# Mutating a helical minibinder against Csm2

The target was Csm2, a CRISPR system Cms protein from Desulfurella: MNERENSYEKDNSEQKNPSHNITPKDYFKPNSDIVKDDLFSVTANKITESFSKEGKIKGIRIIRKFYDEVLRLRLKLDSANDKEKKFVEILPYLKMLIPKVVYFKNRKNVNVDESFESFIKMNIENITKVKEFEVFCDLFEAVLAYTKKYKEQ

The starting binder had 67 residues: MDMEELFEELEEVYERYRELREEAGKEDRRRIDRIVDRYEERFDEAIDEKDAEEFERLIRELRRRIR

This is the structural model for those sequences.
């Protein structure tokens, strides 16, 4: 007789703060490639807010460097004749940002918050289409813009 | 090797550093913290320049110095 009353608190089924733990499937209106109306405004602002504590964000300079890398990959994609082929070629370099953000989260000095680490991991692990990568780039640009509301910690 | 593998290797070095730091006395902790401080600046340069060879060399040096 192994019932739920003996179970531990497992939060597997619940989203932690869905406003800042989104994945590419959350970018679009249901069953479409149409971006949600507030993705780059309300959602981006909430994501950036999740990086903050008491009006400050750790490592805004590091966050900007991550965006610069994403932008560099986007520009390679934008200049390609065959975007689908180019996307396959750049995807490994996009995913390299995952171990990189782990390092910048865990290093001793000038680091980033776990919410920024989650933002990078949750989105990049789940990008499988050109459109998802393109929207991610635009989302990250908006997120970075909202960091200007905060002081660097 | 490639940058992804180097970041993974570096994370292993940092896991070891945190273990040693937790077990160390105050003076030993201060010493290893100063070593790590110096390497983080050099890591930043190697990462910014995408210099995988230098990054790898620095990772291996740090691993040896914090043993």
């Amino acid at each position: 007789m192994n019932e739920r009353e003996n179970s531990y608190e497992k939060d597997n089924s619940e989203q932690k703060n869905p406003s800042h733990n989104i994945t590419p499937k959350d970018y679009f209106k249901p069953n479409s490639d149409i971006v949600k109306d507030d993705l780059f405004s309300v959602t981006a602002n909430k994501i950036t807010e999740s990086f903050s504590k008491e009006g400050k964000i750790k490592g805004i300079r590091i966050i900007r460097k991550f965006y610069d890398e994403v932008l560099r990959l986007r520009l390679k994609l934008d200049s390609a004749n065959d975007k689908e082929k180019k996307f396959v070629e750049i995807l490994p370099y996009l995913k390299m940002l995952i171990p990189k953000v782990v390092y910048f989260k865990n290093r001793k000095n000038v680091n980033v918050d776990e919410s920024f680490e989650s933002f990078i991991k949750m989105n990049i692990e789940n990008i499988t289409k050109v459109k998802e990568f393109e929207v991610f780039c635009d989302l990250f640009e908006a997120v970075l813009a909202y960091t200007k509301k905060y002081k660097e910690q | 090797m490639d940058m992804e593998e180097l970041f993974e290797e570096l994370e292993e070095v940092y896991e070891r550093y945190r273990e040693l730091r937790e077990e160390a006395g105050k003076e030993d902790r201060r010493r290893i913290d100063r070593i790590v401080d110096r390497y983080e600046e050099r890591f930043d340069e190697a990462i910014d320049e995408k210099d995988a060879e230098e990054f790898e060399r620095l990772i291996r040096e740090l691993r040896r110095r914090i043993r």

The site on the target included a helical stretch bearing Met96, Pro99, Lys100, Val102, Tyr103, Phe104 and Asn106, followed by a loop of Arg107, Lys108 and Asn109. The target's Lys65, Glu69 and Arg72 formed a charged patch alongside. All structures and binding effects here were predicted by computer, and none was measured in an experiment.

## Round 1: aspartate 48 to valine

In the binder's second helix, Asp48 formed a salt bridge with the target's Lys65. Replacing it with valine brought a predicted loss. Val48 made no lasting contact with the target, probably because an uncharged side chain had little to offer the lysine. The starting binder remained the best design so far.

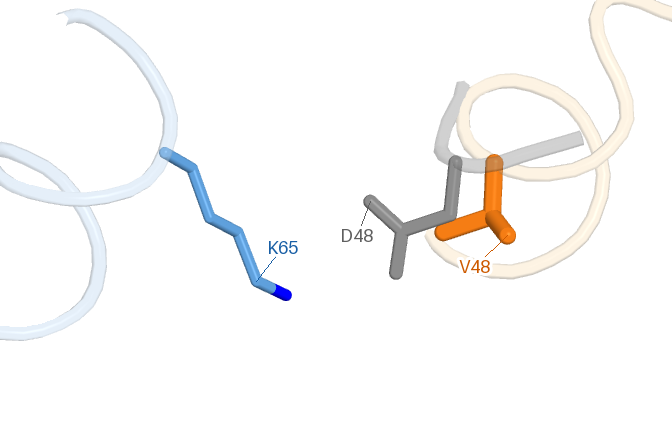
Aspartate 48 to valine, with the old side chain in gray, the new one in orange and the target's Lys65 in blue. Dashes in these pictures mark polar contacts in a single prediction; the description keeps to bonds found in a majority of the models.

## Round 2: phenylalanine 7 to aspartate

Phe7, in the binder's first helix, rested against the target's Met96, Pro99, Lys100 and Tyr103. Aspartate left the prediction essentially unchanged and was not kept.

In a shifted pose, Asp7 met the target's Ile98 and Val102, paired with Lys121 and lay near the like-charged Glu125. The binder's Met3 and Leu6 reached the target's Pro99, so new contacts may have offset those lost.

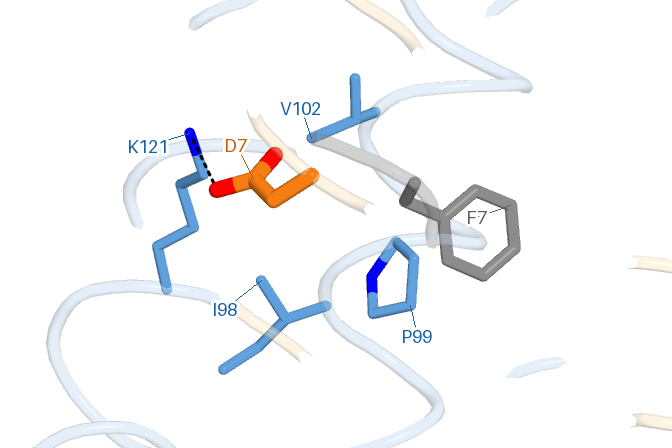
Phenylalanine 7 to aspartate beside the target's Ile98, Pro99, Val102 and Lys121, with the old binder laid onto the new pose.

## Round 3: arginine 18 to asparagine

The binder's Arg18, in the first helix, only grazed the target's Asn106. Shortening it to asparagine made no real predicted difference, and arginine stayed. Asn18 had no steady partner on the target, but there had apparently been little to lose.

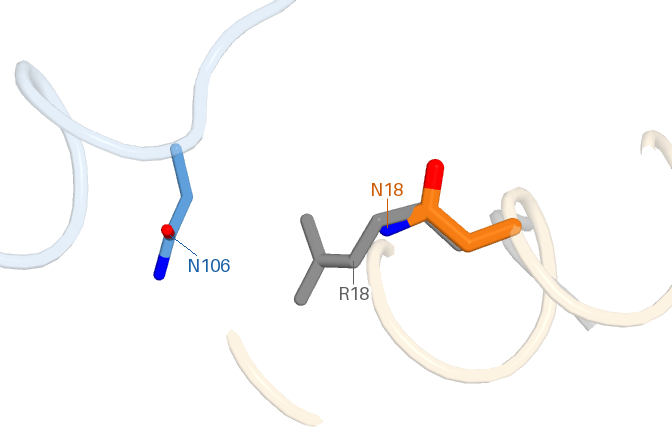
Arginine 18 to asparagine, shown with the target's Asn106.

## Round 4: tyrosine 14 to threonine

Tyr14 extended from the binder's first helix to lie against the target's Tyr103 and Arg107. A predicted loss followed the mutation to threonine, which was discarded. Thr14 touched the target's Asn106 instead of either former partner. Its small, branched side chain probably could not cover the same surface.

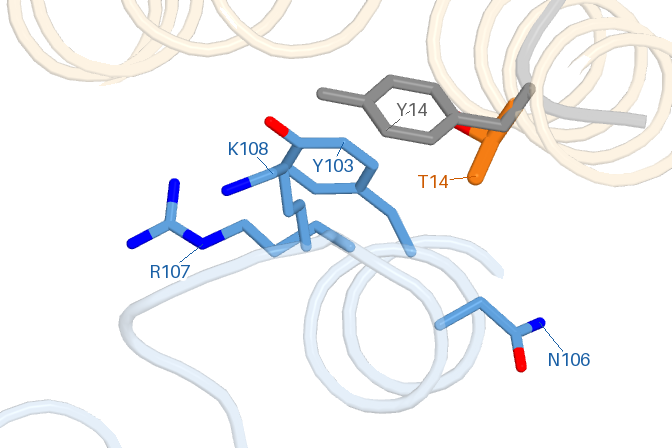
Tyrosine 14 to threonine among the target's Tyr103, Asn106, Arg107 and Lys108.

## Round 5: aspartate 37 to phenylalanine

From the binder's second helix, Asp37 leaned against the target's Lys108, formed a salt bridge with it and hydrogen-bonded to Asn109. Phenylalanine caused a large predicted loss and was dropped.

Phe37 merely brushed the target's Asn109, and the binder's Glu40 also lost a hydrogen bond to that residue. A nonpolar ring could replace neither the charge nor the acceptor oxygens, which likely weakened the whole network around the loop.

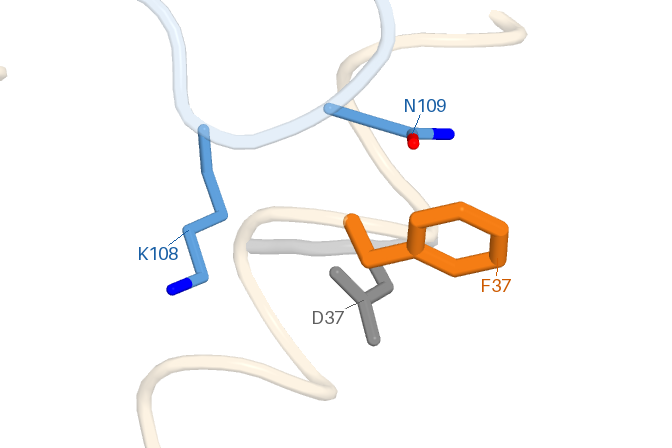
Aspartate 37 to phenylalanine next to the target's Lys108 and Asn109.

## Round 6: lysine 50 to asparagine

Lys50, in a binder loop, paired with the target's Glu69 but also sat near the positively charged Arg72. With asparagine, predicted binding held level, so lysine was retained. Asn50 had no persistent target contact. Removing an attraction and a repulsion together may have roughly balanced out.

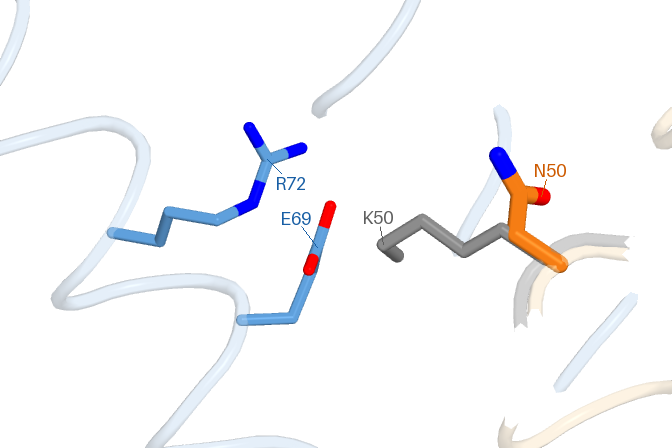
Lysine 50 to asparagine, with the target's Glu69 and Arg72.

## Round 7: glutamate 40 to aspartate

Glu40, in the binder's second helix, nestled against the target's Arg107 and Lys108. It hydrogen-bonded to the backbone of Lys108 and Asn109 and made a further bond to Asn109. The result with aspartate was a large predicted loss, and glutamate stayed.

Asp40 only skimmed the target's Tyr103, Arg107 and Asn109, while the binder's Val36 and Asp37 stopped packing against Lys108. The charge was the same, so reach was the likely problem: one methylene group less appeared to leave the carboxylate short of the loop backbone.

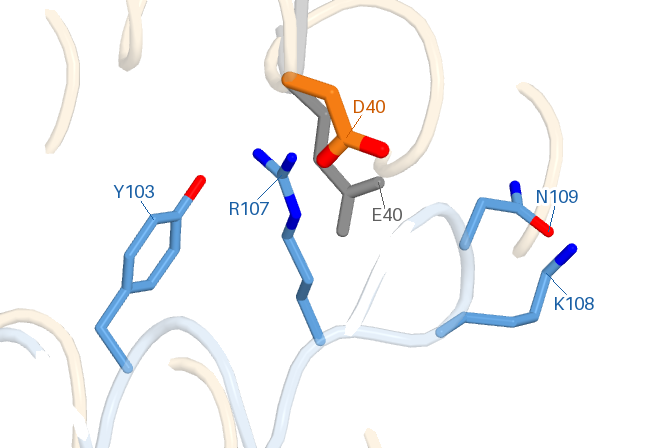
Glutamate 40 to aspartate among the target's Tyr103, Arg107, Lys108 and Asn109.

## Round 8: tyrosine 14 to phenylalanine

This mutation removed just the hydroxyl from the binder's Tyr14, which lay against the target's Tyr103 and Arg107. It produced a predicted loss and was set aside. Phe14 kept both partners, although packing shifted around the binder's Glu40 and Ile47. The hydroxyl seemed to matter, but the contacts did not show why.

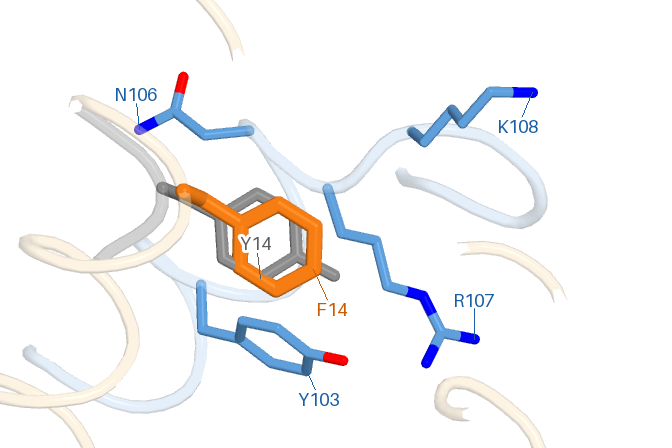
Tyrosine 14 to phenylalanine with the target's Tyr103, Asn106, Arg107 and Lys108.

## Round 9: valine 36 to alanine

The binder's Val36, in the second helix, pressed against the target's Lys108. Trimming it to alanine led to a predicted loss, so valine remained. Ala36 no longer held the lysine, and the binder's Glu40 stopped packing there too, despite gaining other loop contacts. Valine had probably supported the hydrocarbon part of the lysine side chain.

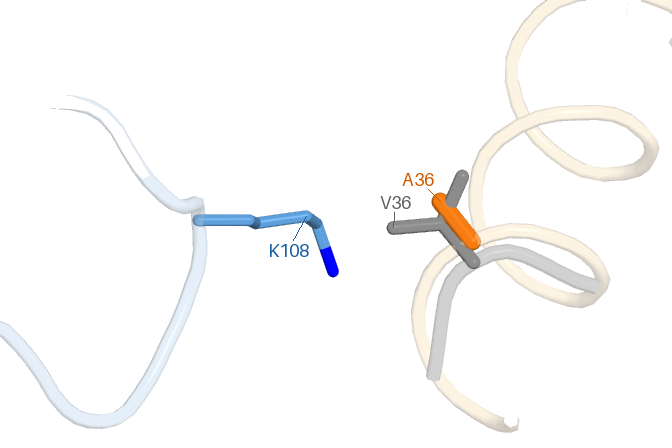
Valine 36 to alanine beside the target's Lys108.

## Round 10: leucine 10 to phenylalanine

Leu10, in the binder's first helix, sat against the target's Tyr103. Phenylalanine was rejected after a large predicted loss. The complex could not be modelled with confidence, so no new contacts could be assigned. The larger, rigid ring may have crowded a space that suited leucine.

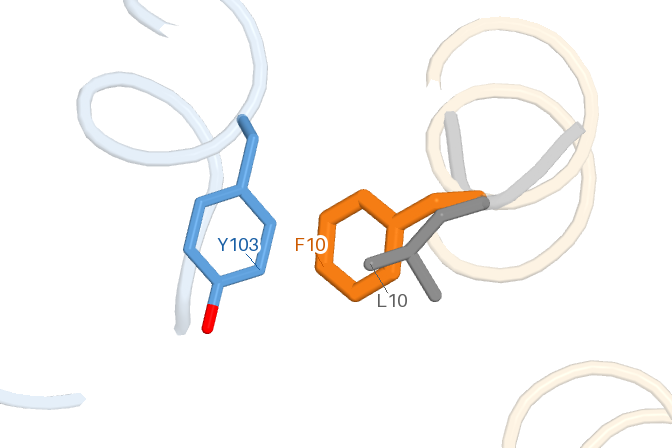
Leucine 10 to phenylalanine, shown with the target's Tyr103.

## Round 11: phenylalanine 7 to arginine

Here arginine replaced the binder ring that contacted the target's Met96, Pro99, Lys100 and Tyr103. Neither a gain nor a loss was predicted, and Phe7 stayed.

Arg7 lay against the target's Val102, near the like-charged Lys121, while the binder's Met3, Leu6 and Leu10 gathered on the target's Pro99. Since opposite charges fared alike at position 7, repacking of the helix probably counted for more than any pairing with Lys121.

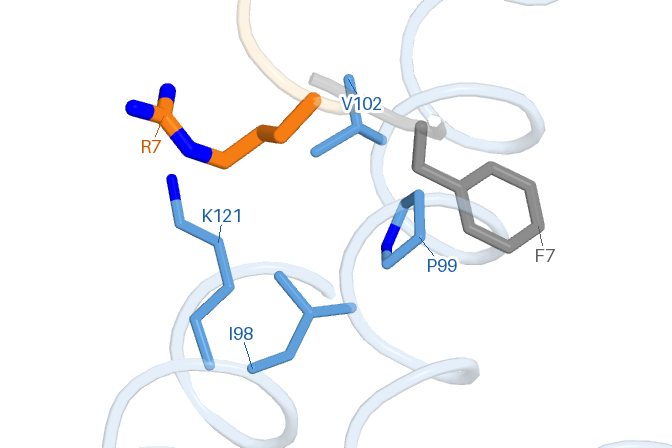
Phenylalanine 7 to arginine beside the target's Ile98, Pro99, Val102 and Lys121, with the old binder laid onto the new pose.

## Round 12: glutamate 4 to alanine

Near the start of the binder's first helix, Glu4 touched the target's Met96 and Pro99. Alanine gave a predicted gain, and this variant became the best design so far.

Ala4 kept only the contact with the target's Met96. Glutamate had held a charge against nonpolar residues without a salt bridge, so removing it may have lowered the cost of shedding water. Alanine's preference for helices could also have helped.

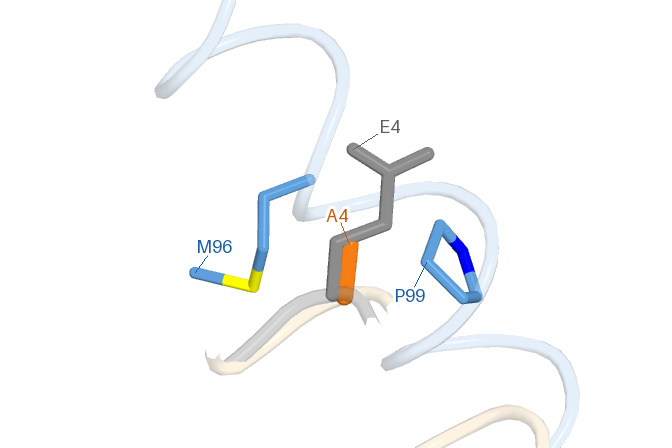
Glutamate 4 to alanine next to the target's Met96 and Pro99.

## Round 13: tyrosine 14 to glutamine

In the design now carrying Ala4, glutamine replaced Tyr14, the binder residue bridging the target's Tyr103 and Arg107. The outcome was a predicted loss, and tyrosine was kept. Gln14 reached only Tyr103. Together with threonine and phenylalanine, this suggested that the position needed both a ring and a polar tip.

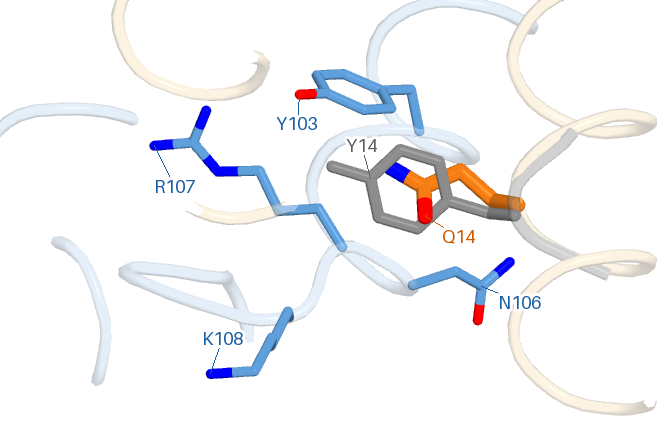
Tyrosine 14 to glutamine among the target's Tyr103, Asn106, Arg107 and Lys108.

## Round 14: methionine 1 to proline

Met1, at the binder's amino terminus, had no steady contact with the target. Proline had no appreciable predicted effect and was not adopted. It too stayed clear of the target, and ahead of the helix its rigid backbone presumably disturbed little.

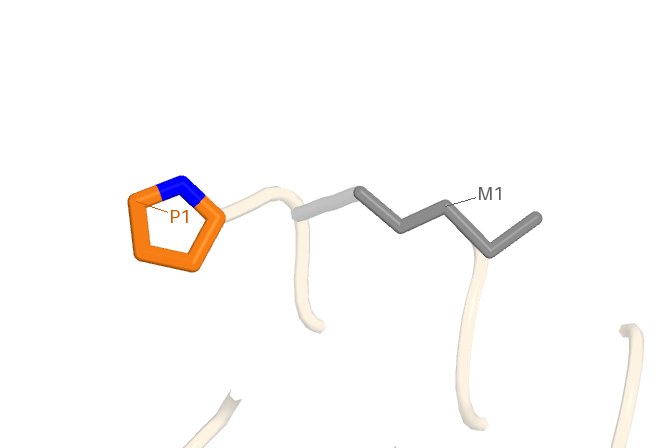
Methionine 1 to proline, with the old binder laid onto the new pose and no target residue close enough to draw.

## Round 15: glutamate 15 to phenylalanine

Glu15 lay in the binder's first helix without a regular target partner. The prediction for phenylalanine was about the same, so glutamate remained. Phe15 found no partner either, which likely explained the tolerance. Nearby, the binder's Glu11 lost a hydrogen bond to the target's Asn106, and a few other contacts shifted.

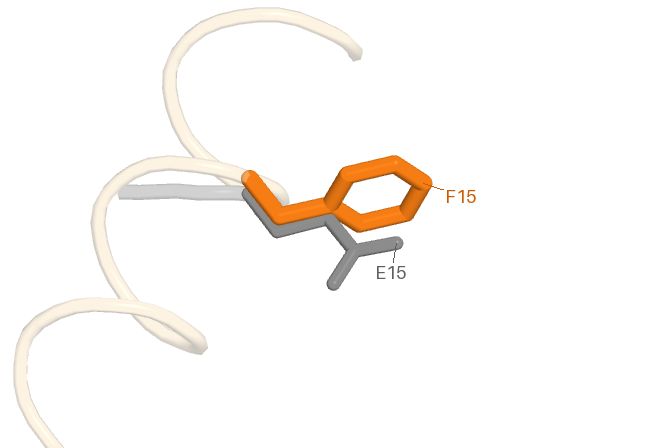
Glutamate 15 to phenylalanine, with no target residue near enough to be shown.

## Round 16: glutamate 11 to threonine

The binder's Glu11, in the first helix, rested on the target's Val102 and Asn106 and hydrogen-bonded to the latter. Threonine yielded a predicted gain and was carried forward.

Thr11 made only glancing contact with the target's Val102, Tyr103 and Asn106. However, the binder's Tyr14 and Tyr17 now met the target's Lys108, and the binder's Arg18 hydrogen-bonded to the backbone of the target's Arg107. The smaller, neutral residue may have let the helix settle against the loop.

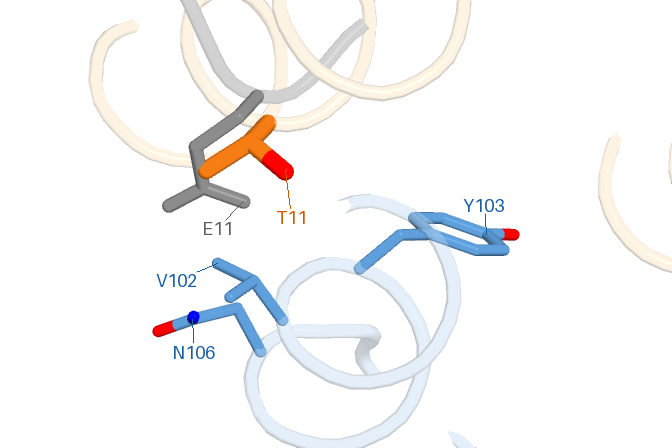
Glutamate 11 to threonine beside the target's Val102, Tyr103 and Asn106.

## What this target wants from a binder

The best design overall combined glutamate 4 to alanine with glutamate 11 to threonine: MDMAELFEELTEVYERYRELREEAGKEDRRRIDRIVDRYEERFDEAIDEKDAEEFERLIRELRRRIR

It showed a large predicted gain over the start, with a confidently modelled interface.

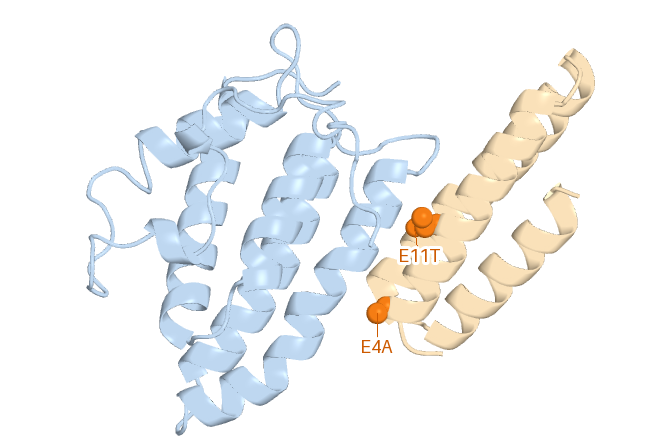
The final complex, with the target in pale blue, the binder in pale orange and the side chains that differ from the start as orange spheres.

The predictions favored a close fit around the target's Arg107, Lys108 and Asn109 loop. On the binder, that meant an acid at 37, the full reach of glutamate at 40 and valine's nonpolar bulk at 36. Asp48 was worth keeping for the target's Lys65. The binder's Asp44 also paired with the target's Arg107, but was never varied.

Along the target's helix, the predictions favored binder Leu10 and Tyr14 against Tyr103, with small, uncharged residues at binder positions 4 and 11. Phe7 made broad contact yet proved replaceable. Binder positions 1, 15, 18 and 50 tolerated the mutations tried, although Arg18 was tested before it gained its backbone hydrogen bonds.

The mutations to avoid, by these predictions, were above all a bulky ring at binder position 10 or 37 and a shorter acid at 40, followed by trimming Val36, removing the acid at 48 or replacing Tyr14, even with phenylalanine.